Interviewer: The target is Immunity protein 53 of a polymorphic toxin system, from Hymenobacteraceae: MSDVKERIVKQGFWFYGGSIKKGVMIKAINYDFWYETEKEEGLDMEGEVPKLNENGEMYMITWTDATFNENESFKVGNLDLESTVNLAESVVGKINWIK

The starting nanobody, numbered sequentially along the chain, is: QVQLQESGGGLVQAGGSLRLSCAASGSDISRALTTWYRQAPGKQREWVATMLSPSRKFYASSVEGRFTLSRDNAKNTVYLQMNSLKPEDTAVYYCNLYRKFNSYWGQGTQVTVSS

Backbone model:
């Protein structure tokens, strides 16, 4: 695996239970975090290869507090930004994207 | 092949309880994002609750405090405990599993709450 690169591409706020303000970020990353996690855990990869888009990236969702402090161990994402935005909104409902 | 089977729906009086199950095969539920949705006749599908992890669960405001998610990894099953049920909770409840760029749906289970 080459040098790890990540960049924030979207940030937003959402409200847990309608009242508690939380944050969310979407990052573009240059690795398939599911593939790398399973490989690191010693699972049988059986000819699997990392899945990345045409730019060598995927998009990863990180749920944060309202100051965008990220402590999440569980991650999800998709190969294109629109699908990743839709996924984030499906998880927590409405997100007020800053950008 | 990933398959989801919802169960536990039925007819219950207002104030009652039901527990829905979403049993998965072909994918490890502990490595997946599990979300419950519901859809009443003539309405759009509504997000209900999401299990990101056992310590990170999210609920719609309409069900907060009444519905509880849990997971049994040995049975590869997520549960939705529904307490203090209201007629407004009447809907077909759907389980969705998302993992490794793919989304999978169950067939749904009917919940009917009579007054």
């Amino acid at each position: 695996m080459s040098d790890v690169k990540e960049r924030i591409v979207k940030q937003g706020f959402w409200f847990y239970g309608g009242s508690i303000k939380k944050g969310v970020m979407i990052k573009a990353i240059n690795y398939d975090f599911w593939y790398e996690t399973e490989k690191e855990e010693g699972l049988d990869m059986e000819g699997e290869v990392p899945k990345l888009n045409e730019n060598g990236e995927m998009y990863m969702i990180t749920w944060t507090d309202a100051t965008f402090n990220e402590n999440e161990s569980f991650k999800v994402g998709n190969l294109d930004l629109e699908s990743t935005v839709n996924l984030a909104e499906s998880v927590v409902g409405k997100i007020n994207w800053i950008k | 092949q990933v398959q989801l089977q919802e169960s536990g729906g039925g007819l219950v009086q207002a104030g009652g309880s039901l527990r829905l199950s979403c049993a998965a095969s072909g994918s490890d539920i502990s490595r997946a994002l599990t979300t419950w949705y519901r859809q009443a006749p003539g309405k759009q599908r509504e997000w209900v609750a999401t299990m990101l992890s056992p310590s990170r669960k999210f609920y719609a405001s309409s069900v907060e405090g009444r519905f509880t998610l849990s997971r049994d990894n040995a049975k590869n099953t997520v549960y939705l405990q529904m307490n203090s049920l209201k007629p407004e909770d009447t809907a077909v409840y759907y389980c969705n599993l998302y993992r490794k760029f793919n989304s999978y749906w169950g067939q749904g289970t009917q919940v009917t709450v009579s007054s």

Designer: Every structure and binding outcome here comes from a model, not a measurement.

Interviewer: How do the binder mutations Leu33Ile in CDR1 and Ser53Pro in CDR2 affect complex formation?

Designer: It is predicted to be essentially unaffected, so the starting design remains the current lead. Leu33 rests against the target's Val76 and Val91, while Ile33 keeps Val76 and trades Val91 for Phe74. Pro53 also meets Phe74, where serine has no lasting contact, but the binder's Leu52 loses the target's Trp63. The hydrophobic gains and losses may cancel.

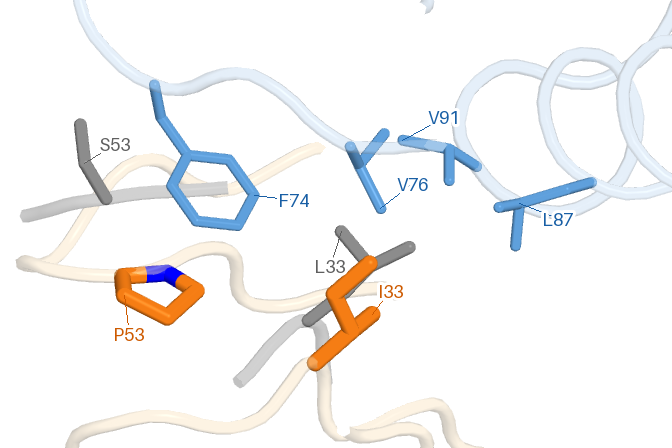
Leu33Ile and Ser53Pro beside the target's Phe74, Val76, Leu87 and Val91, with old side chains gray, new ones orange and target residues blue. The close-ups each come from a single predicted structure, whose polar contacts are dashed; the text follows the consensus of the predictions, so the two can differ.

Interviewer: Is Tyr98Phe, in CDR3, worth synthesizing for tighter binding?

Designer: Probably not; predicted binding looks unchanged, and the current lead stays. Tyr98 lies against the target's Trp34 and Leu87 and hydrogen bonds to Asn78 and the Gly77 backbone. Phenylalanine, lacking the hydroxyl, keeps only Leu87. That suggests those hydrogen bonds add little overall, perhaps because they merely replace bonds to water.

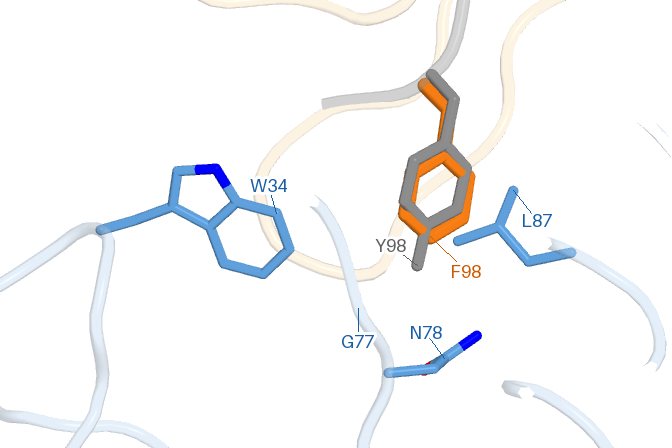
Tyr98Phe with the target's Trp34, Gly77, Asn78 and Leu87.

Interviewer: What does Arg99Asn, next along CDR3, do to binding strength?

Designer: Predicted strength decreases, so the mutation is dropped. Arg99 forms a salt bridge with Glu38 on a target helix. Asparagine is neutral and shorter, and finds no stable partner. The binder's Leu33 picks up the target's Phe74, but that apparently does not compensate.

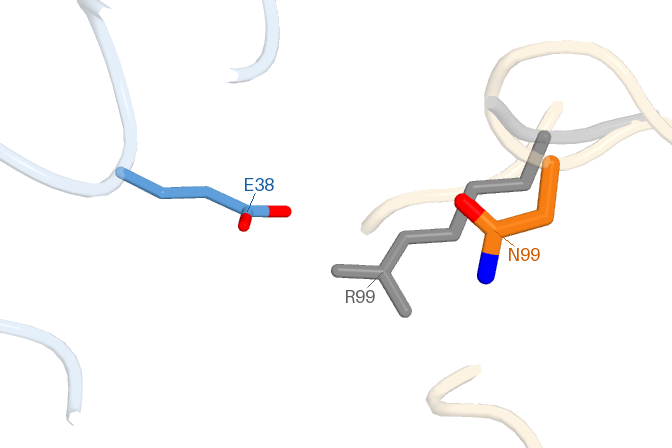
Arg99Asn with the target's Glu38.

Interviewer: What happens to complex formation with Ser53Gly and Tyr59Pro, both in CDR2?

Designer: It is predicted to be favoured, and this design becomes the current lead. Gly53 only grazes the target's Phe74. Tyr59 just brushes the target's Tyr16 and Gly17, whereas Pro59 sits against Tyr16 and makes a backbone-to-backbone hydrogen bond with Gly17. The binder's Glu64 also gains Gly17. Proline may hold the backbone in a useful shape, but the mutations come together, so neither can take the credit alone.

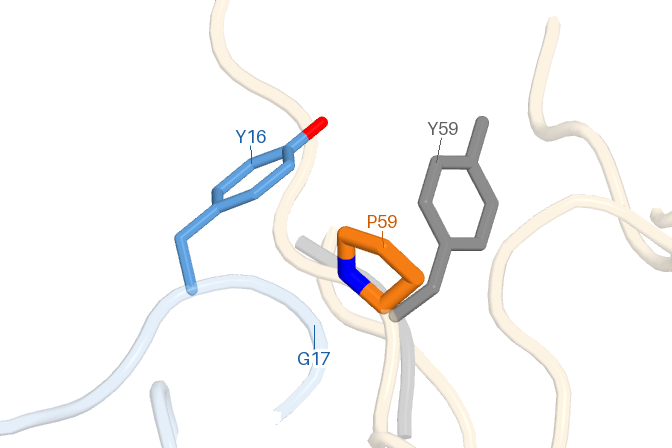
Tyr59Pro with the target's Tyr16 and Gly17.

Interviewer: Would a design with Leu33Asp and Tyr98Glu be worth making?

Designer: No, it is predicted to bind far worse, and both are discarded. Each acid forms a salt bridge with the target's Lys75, replacing Leu33's contacts with Val76 and Val91 and all of Tyr98's. The binder shifts, and its Tyr37 and Thr50 lose hydrogen bonds to the target backbone at Ser90 and Val91. Charges seem a poor substitute on this largely hydrophobic surface, though the two effects cannot be separated.

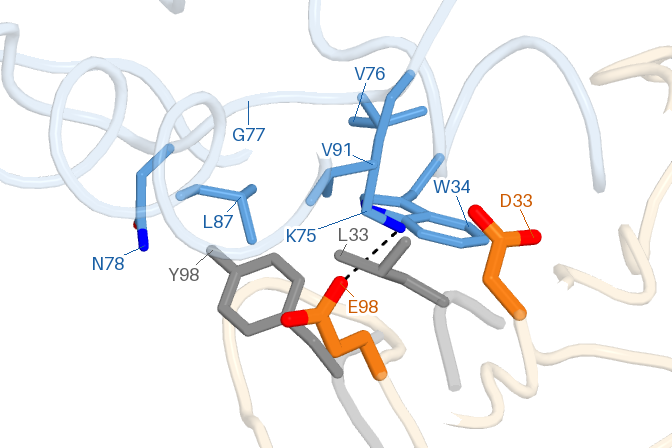
Tyr98Glu and Leu33Asp with the target's Trp34, Lys75, Val76, Gly77, Asn78, Leu87 and Val91.

Interviewer: How does Arg99Tyr affect binding strength?

Designer: Predicted strength increases, making this the current lead. The salt bridge to the target's Glu38 gives way to a hydrogen bond with the same residue, and the ring settles against Trp34 on the target's helical surface. Tyrosine probably benefits from serving both a polar and an aromatic partner.

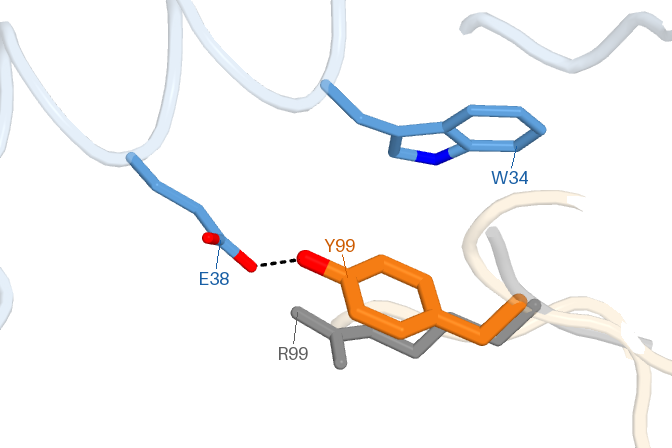
Arg99Tyr with the target's Trp34 and Glu38.

Interviewer: What about complex formation with Leu33Ile on its own?

Designer: It is predicted to be strongly disfavoured, so leucine stays. Ile33 keeps the target's Val76 and Val91 and adds Leu87. Elsewhere, the binder's Trp47 stops leaning on Val91, Arg56 loses a hydrogen bond to the target's Asn71 backbone, and Glu64 loses Gly17. Branching near the backbone may nudge the interface, but the same mutation alongside Ser53Pro leaves the starting design's prediction about level, so any penalty seems to depend on context.

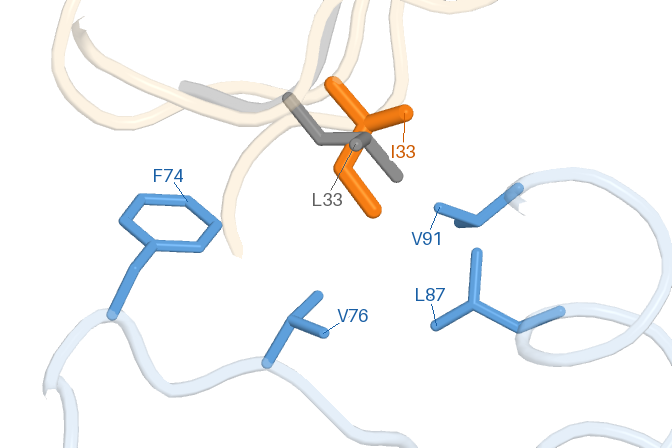
Leu33Ile with the target's Phe74, Val76, Leu87 and Val91.

Interviewer: Is Phe58Trp, in CDR2, a candidate for synthesis?

Designer: No, the model has it binding much worse, and it is left behind. Phe58 nestles among the target's strand residues Trp14 and Tyr16 and helix residues Val91 and Val92. Tryptophan loses all four and only skims Glu72, suggesting that it is too bulky for the site. Even the binder's Tyr99 loses its contact with the target's Trp34.

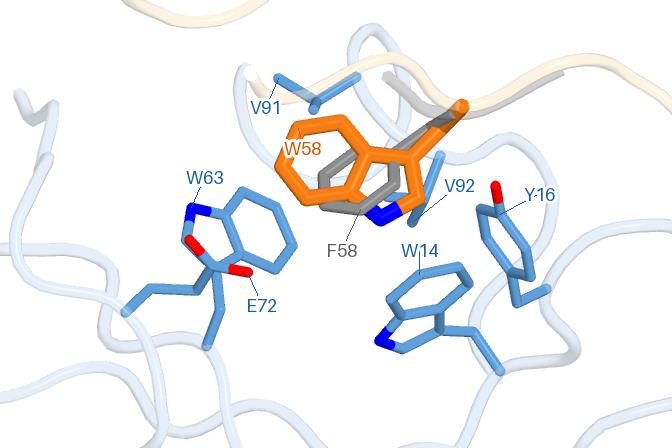
Phe58Trp with the target's Trp14, Tyr16, Trp63, Glu72, Val91 and Val92.

Interviewer: What is the impact of Arg56Ala, also in CDR2, on binding strength?

Designer: Predicted strength rises sharply, and this design takes over as the current lead. Arg56 lies against the target's loop residue Glu72 and hydrogen bonds to the Asn71 backbone; alanine keeps only the Glu72 contact. Meanwhile the binder's Ser55 gains a hydrogen bond to Glu72, Leu33 gains Phe74, and Phe58 exchanges Val91 for Trp63. Removing a long, flexible side chain may let its neighbours seat better.

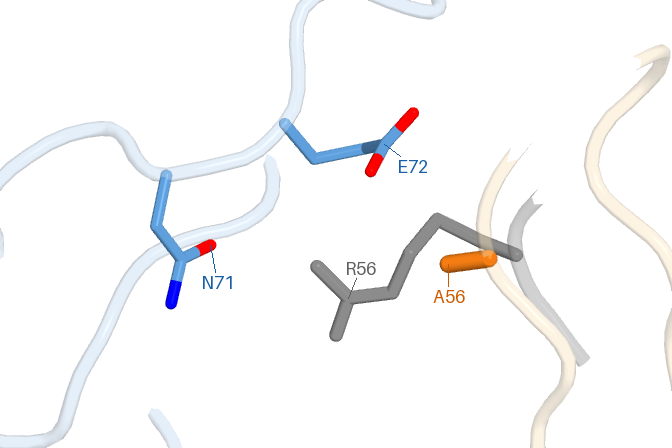
Arg56Ala with the target's Asn71 and Glu72.

Interviewer: How does complex formation respond to Tyr99Ser?

Designer: It is predicted to be heavily disfavoured, so the current lead stands. Serine has a hydroxyl too, but is probably too short to deliver it to the target's Glu38, and it has no ring to lay against Trp34. Both contacts vanish, and the binder's Leu33 also loses the target's Phe74.

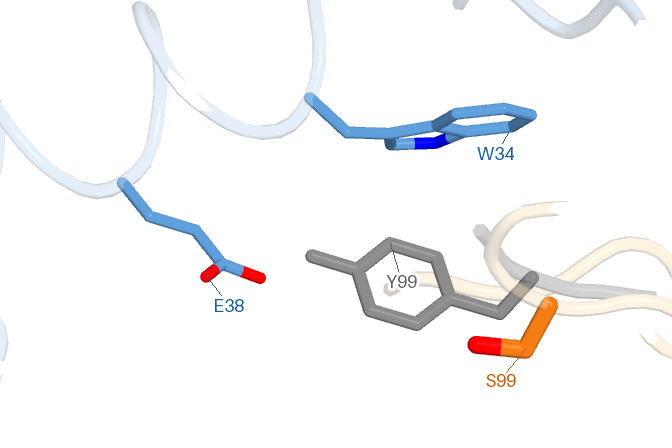
Tyr99Ser with the target's Trp34 and Glu38.

Interviewer: Should I synthesize Tyr98Gln if I want tighter binding?

Designer: No, it is expected to bind far worse, and tyrosine stays. In the current lead, Tyr98 contacts the target's Trp34, Val76 and Leu87 and hydrogen bonds to Gly77 and Asn78. Glutamine keeps only Leu87, and the binder's Tyr99 loses Trp34. Phenylalanine keeps that same lone contact at little predicted cost in the starting design, so the likely difference is the ring's rigid, nonpolar bulk.

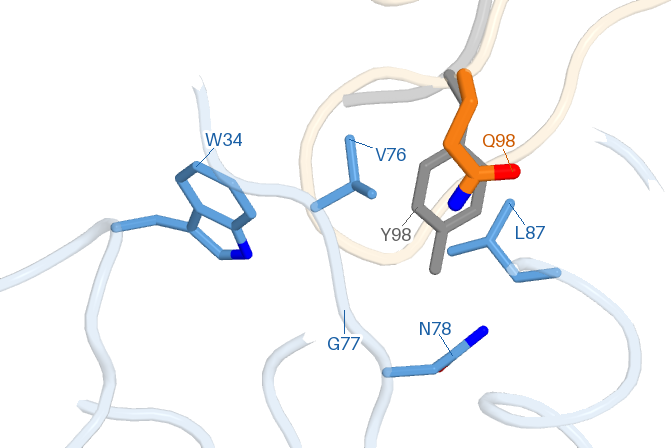
Tyr98Gln with the target's Trp34, Val76, Gly77, Asn78 and Leu87.

Interviewer: What do Lys57Trp in CDR2 and Tyr99Arg together do to binding strength?

Designer: Predicted strength drops steeply, and neither is kept. Lysine and tryptophan alike make only glancing contact with the target's Tyr16. Arg99 restores the salt bridge to the target's Glu38 but gives up Trp34. That fits the earlier preference for tyrosine, although Trp57 may share responsibility for so large a fall.

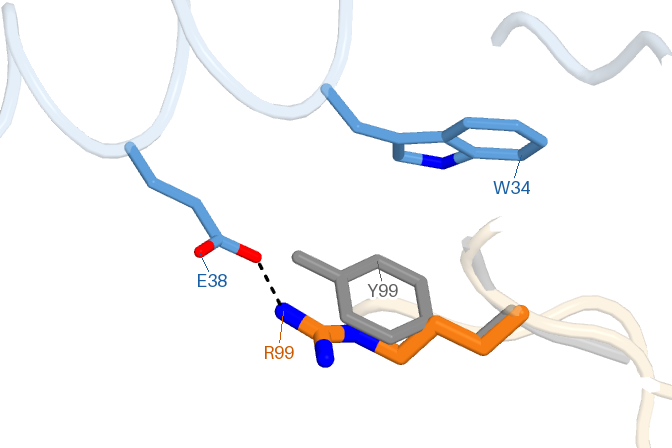
Tyr99Arg with the target's Trp34 and Glu38.

Interviewer: What is the outlook for complex formation with Tyr99Leu?

Designer: It is predicted to be strongly disfavoured, leaving the current lead in place. Leucine cannot hydrogen bond to the target's Glu38 and does not hold on to Trp34 either. The binder's Lys57 gains a backbone hydrogen bond to the target's Tyr16, but Leu33 loses Phe74 and Ser55 loses Glu72. Hydrophobicity alone seems insufficient here.

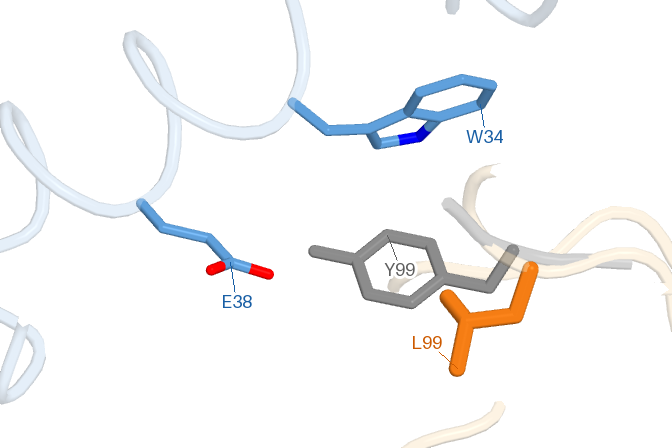
Tyr99Leu with the target's Trp34 and Glu38.

Interviewer: Is Tyr98Ala worth making?

Designer: No, its predicted binding is much weaker, so it is set aside. Alanine keeps none of tyrosine's contacts, and the binder moves. Its framework residue Trp47 loses the target's Val92 and the hydrogen bond to Val91, meeting Trp14 and Tyr16 instead. The ring at position 98 appears to help position the whole nanobody.

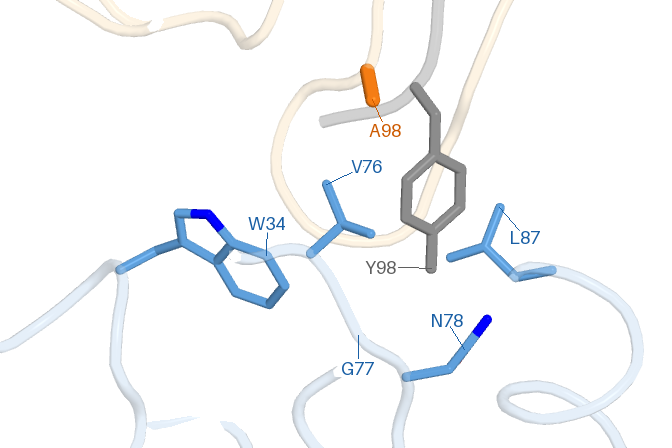
Tyr98Ala with the target's Trp34, Val76, Gly77, Asn78 and Leu87.

Interviewer: How does Lys100Leu, in CDR3, change binding strength?

Designer: Predicted strength decreases greatly, so lysine stays. Lys100 runs along the target's Trp34 and forms salt bridges with Glu38 and Glu48. Leucine keeps only Trp34, while the binder's Tyr98 loses Val76 and Tyr99 loses Trp34. This acidic patch probably needs the positive tip as well as the hydrocarbon stem.

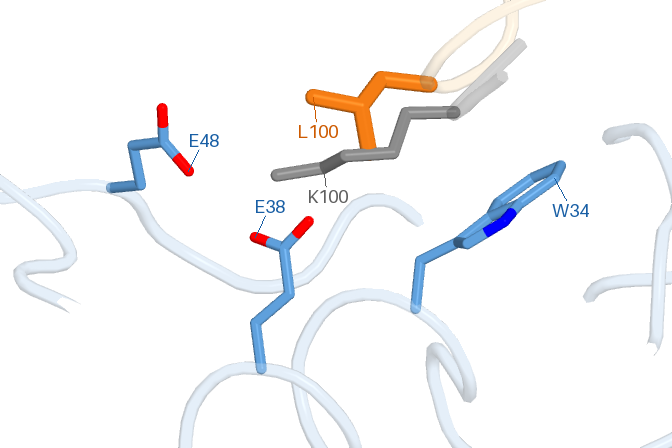
Lys100Leu with the target's Trp34, Glu38 and Glu48.

Interviewer: How does complex formation fare with Thr35His in CDR1 plus Tyr98Gly?

Designer: It is predicted to be greatly disfavoured, and neither is carried forward. His35 presses against the target's Ser90, which threonine only brushes, while Gly98 has no lasting contact. The binder's Tyr37 and Trp47 lose their hydrogen bonds to the target backbone at Ser90 and Val91. The alanine design suggests that losing the ring could suffice, but histidine's share is unknown.

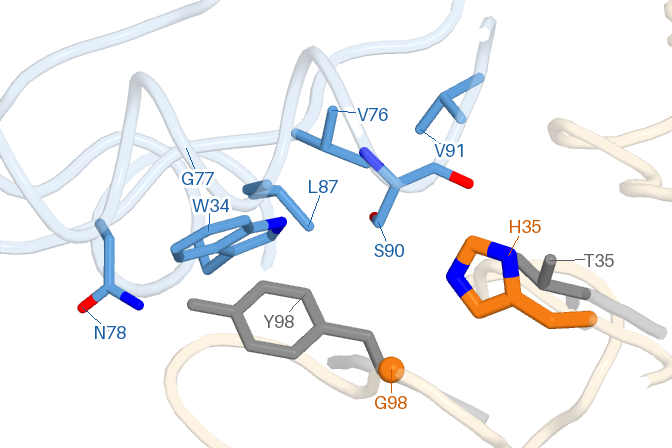
Tyr98Gly and Thr35His with the target's Trp34, Val76, Gly77, Asn78, Leu87, Ser90 and Val91.

Interviewer: Would Phe58Leu be worth synthesizing?

Designer: No, it is predicted to bind worse, and phenylalanine stays. Phe58 now contacts the target's Trp14, Tyr16, Trp63 and Val92, and leucine retains only Tyr16. The binder's Pro59 also loses its backbone hydrogen bond to the target's Gly17. With tryptophan disfavoured too, the site seems to suit a single aromatic ring.

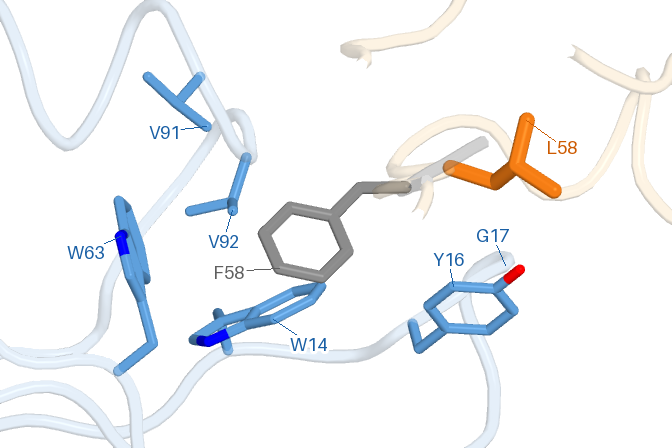
Phe58Leu with the target's Trp14, Tyr16, Gly17, Trp63, Val91 and Val92.

Interviewer: Which design comes out best overall?

Designer: The one carrying Ser53Gly, Arg56Ala, Tyr59Pro and Arg99Tyr. It is predicted to bind far better than the start, with a confidently modelled interface. Its sequence is: QVQLQESGGGLVQAGGSLRLSCAASGSDISRALTTWYRQAPGKQREWVATMLGPSAKFPASSVEGRFTLSRDNAKNTVYLQMNSLKPEDTAVYYCNLYYKFNSYWGQGTQVTVSS

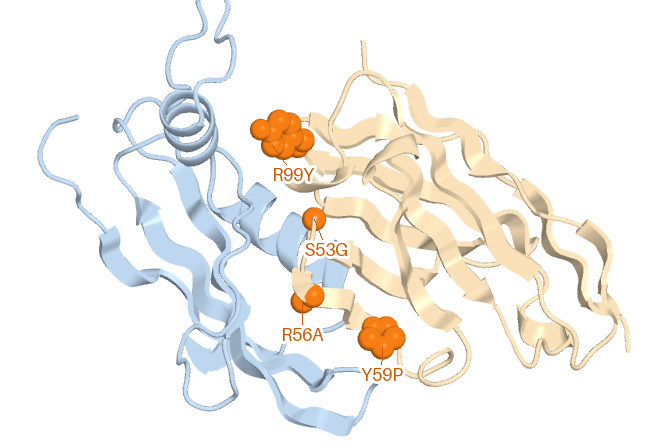
The whole final complex, with the target pale blue, the binder pale orange and the side chains that differ from the start as orange spheres.

Interviewer: So what does this target want from a binder?

Designer: In CDR3, the predictions favour an aromatic ring at 98 against the target's Leu87, tyrosine at 99 for Trp34 and Glu38, and lysine at 100 for Glu38 and Glu48. The binder's Phe101 also contacts Trp34, though it is never varied.

In CDR2, they favour phenylalanine at 58 among the target's aromatics and small alanine at 56 beside Glu72, with Gly53 and Pro59 supported only as a pair. In CDR1, they favour leucine at 33 against the target's Phe74, Val76 and Val91.

They argue against small or polar replacements for the ring at 98, short side chains at 99, losing the charge at 100, resizing 58, and pairing acids at 33 and 98. Designs that lose the hydrogen bonds from the binder's Tyr37, Trp47 or Thr50 to the target backbone at Ser90 and Val91 are also predicted to bind far worse.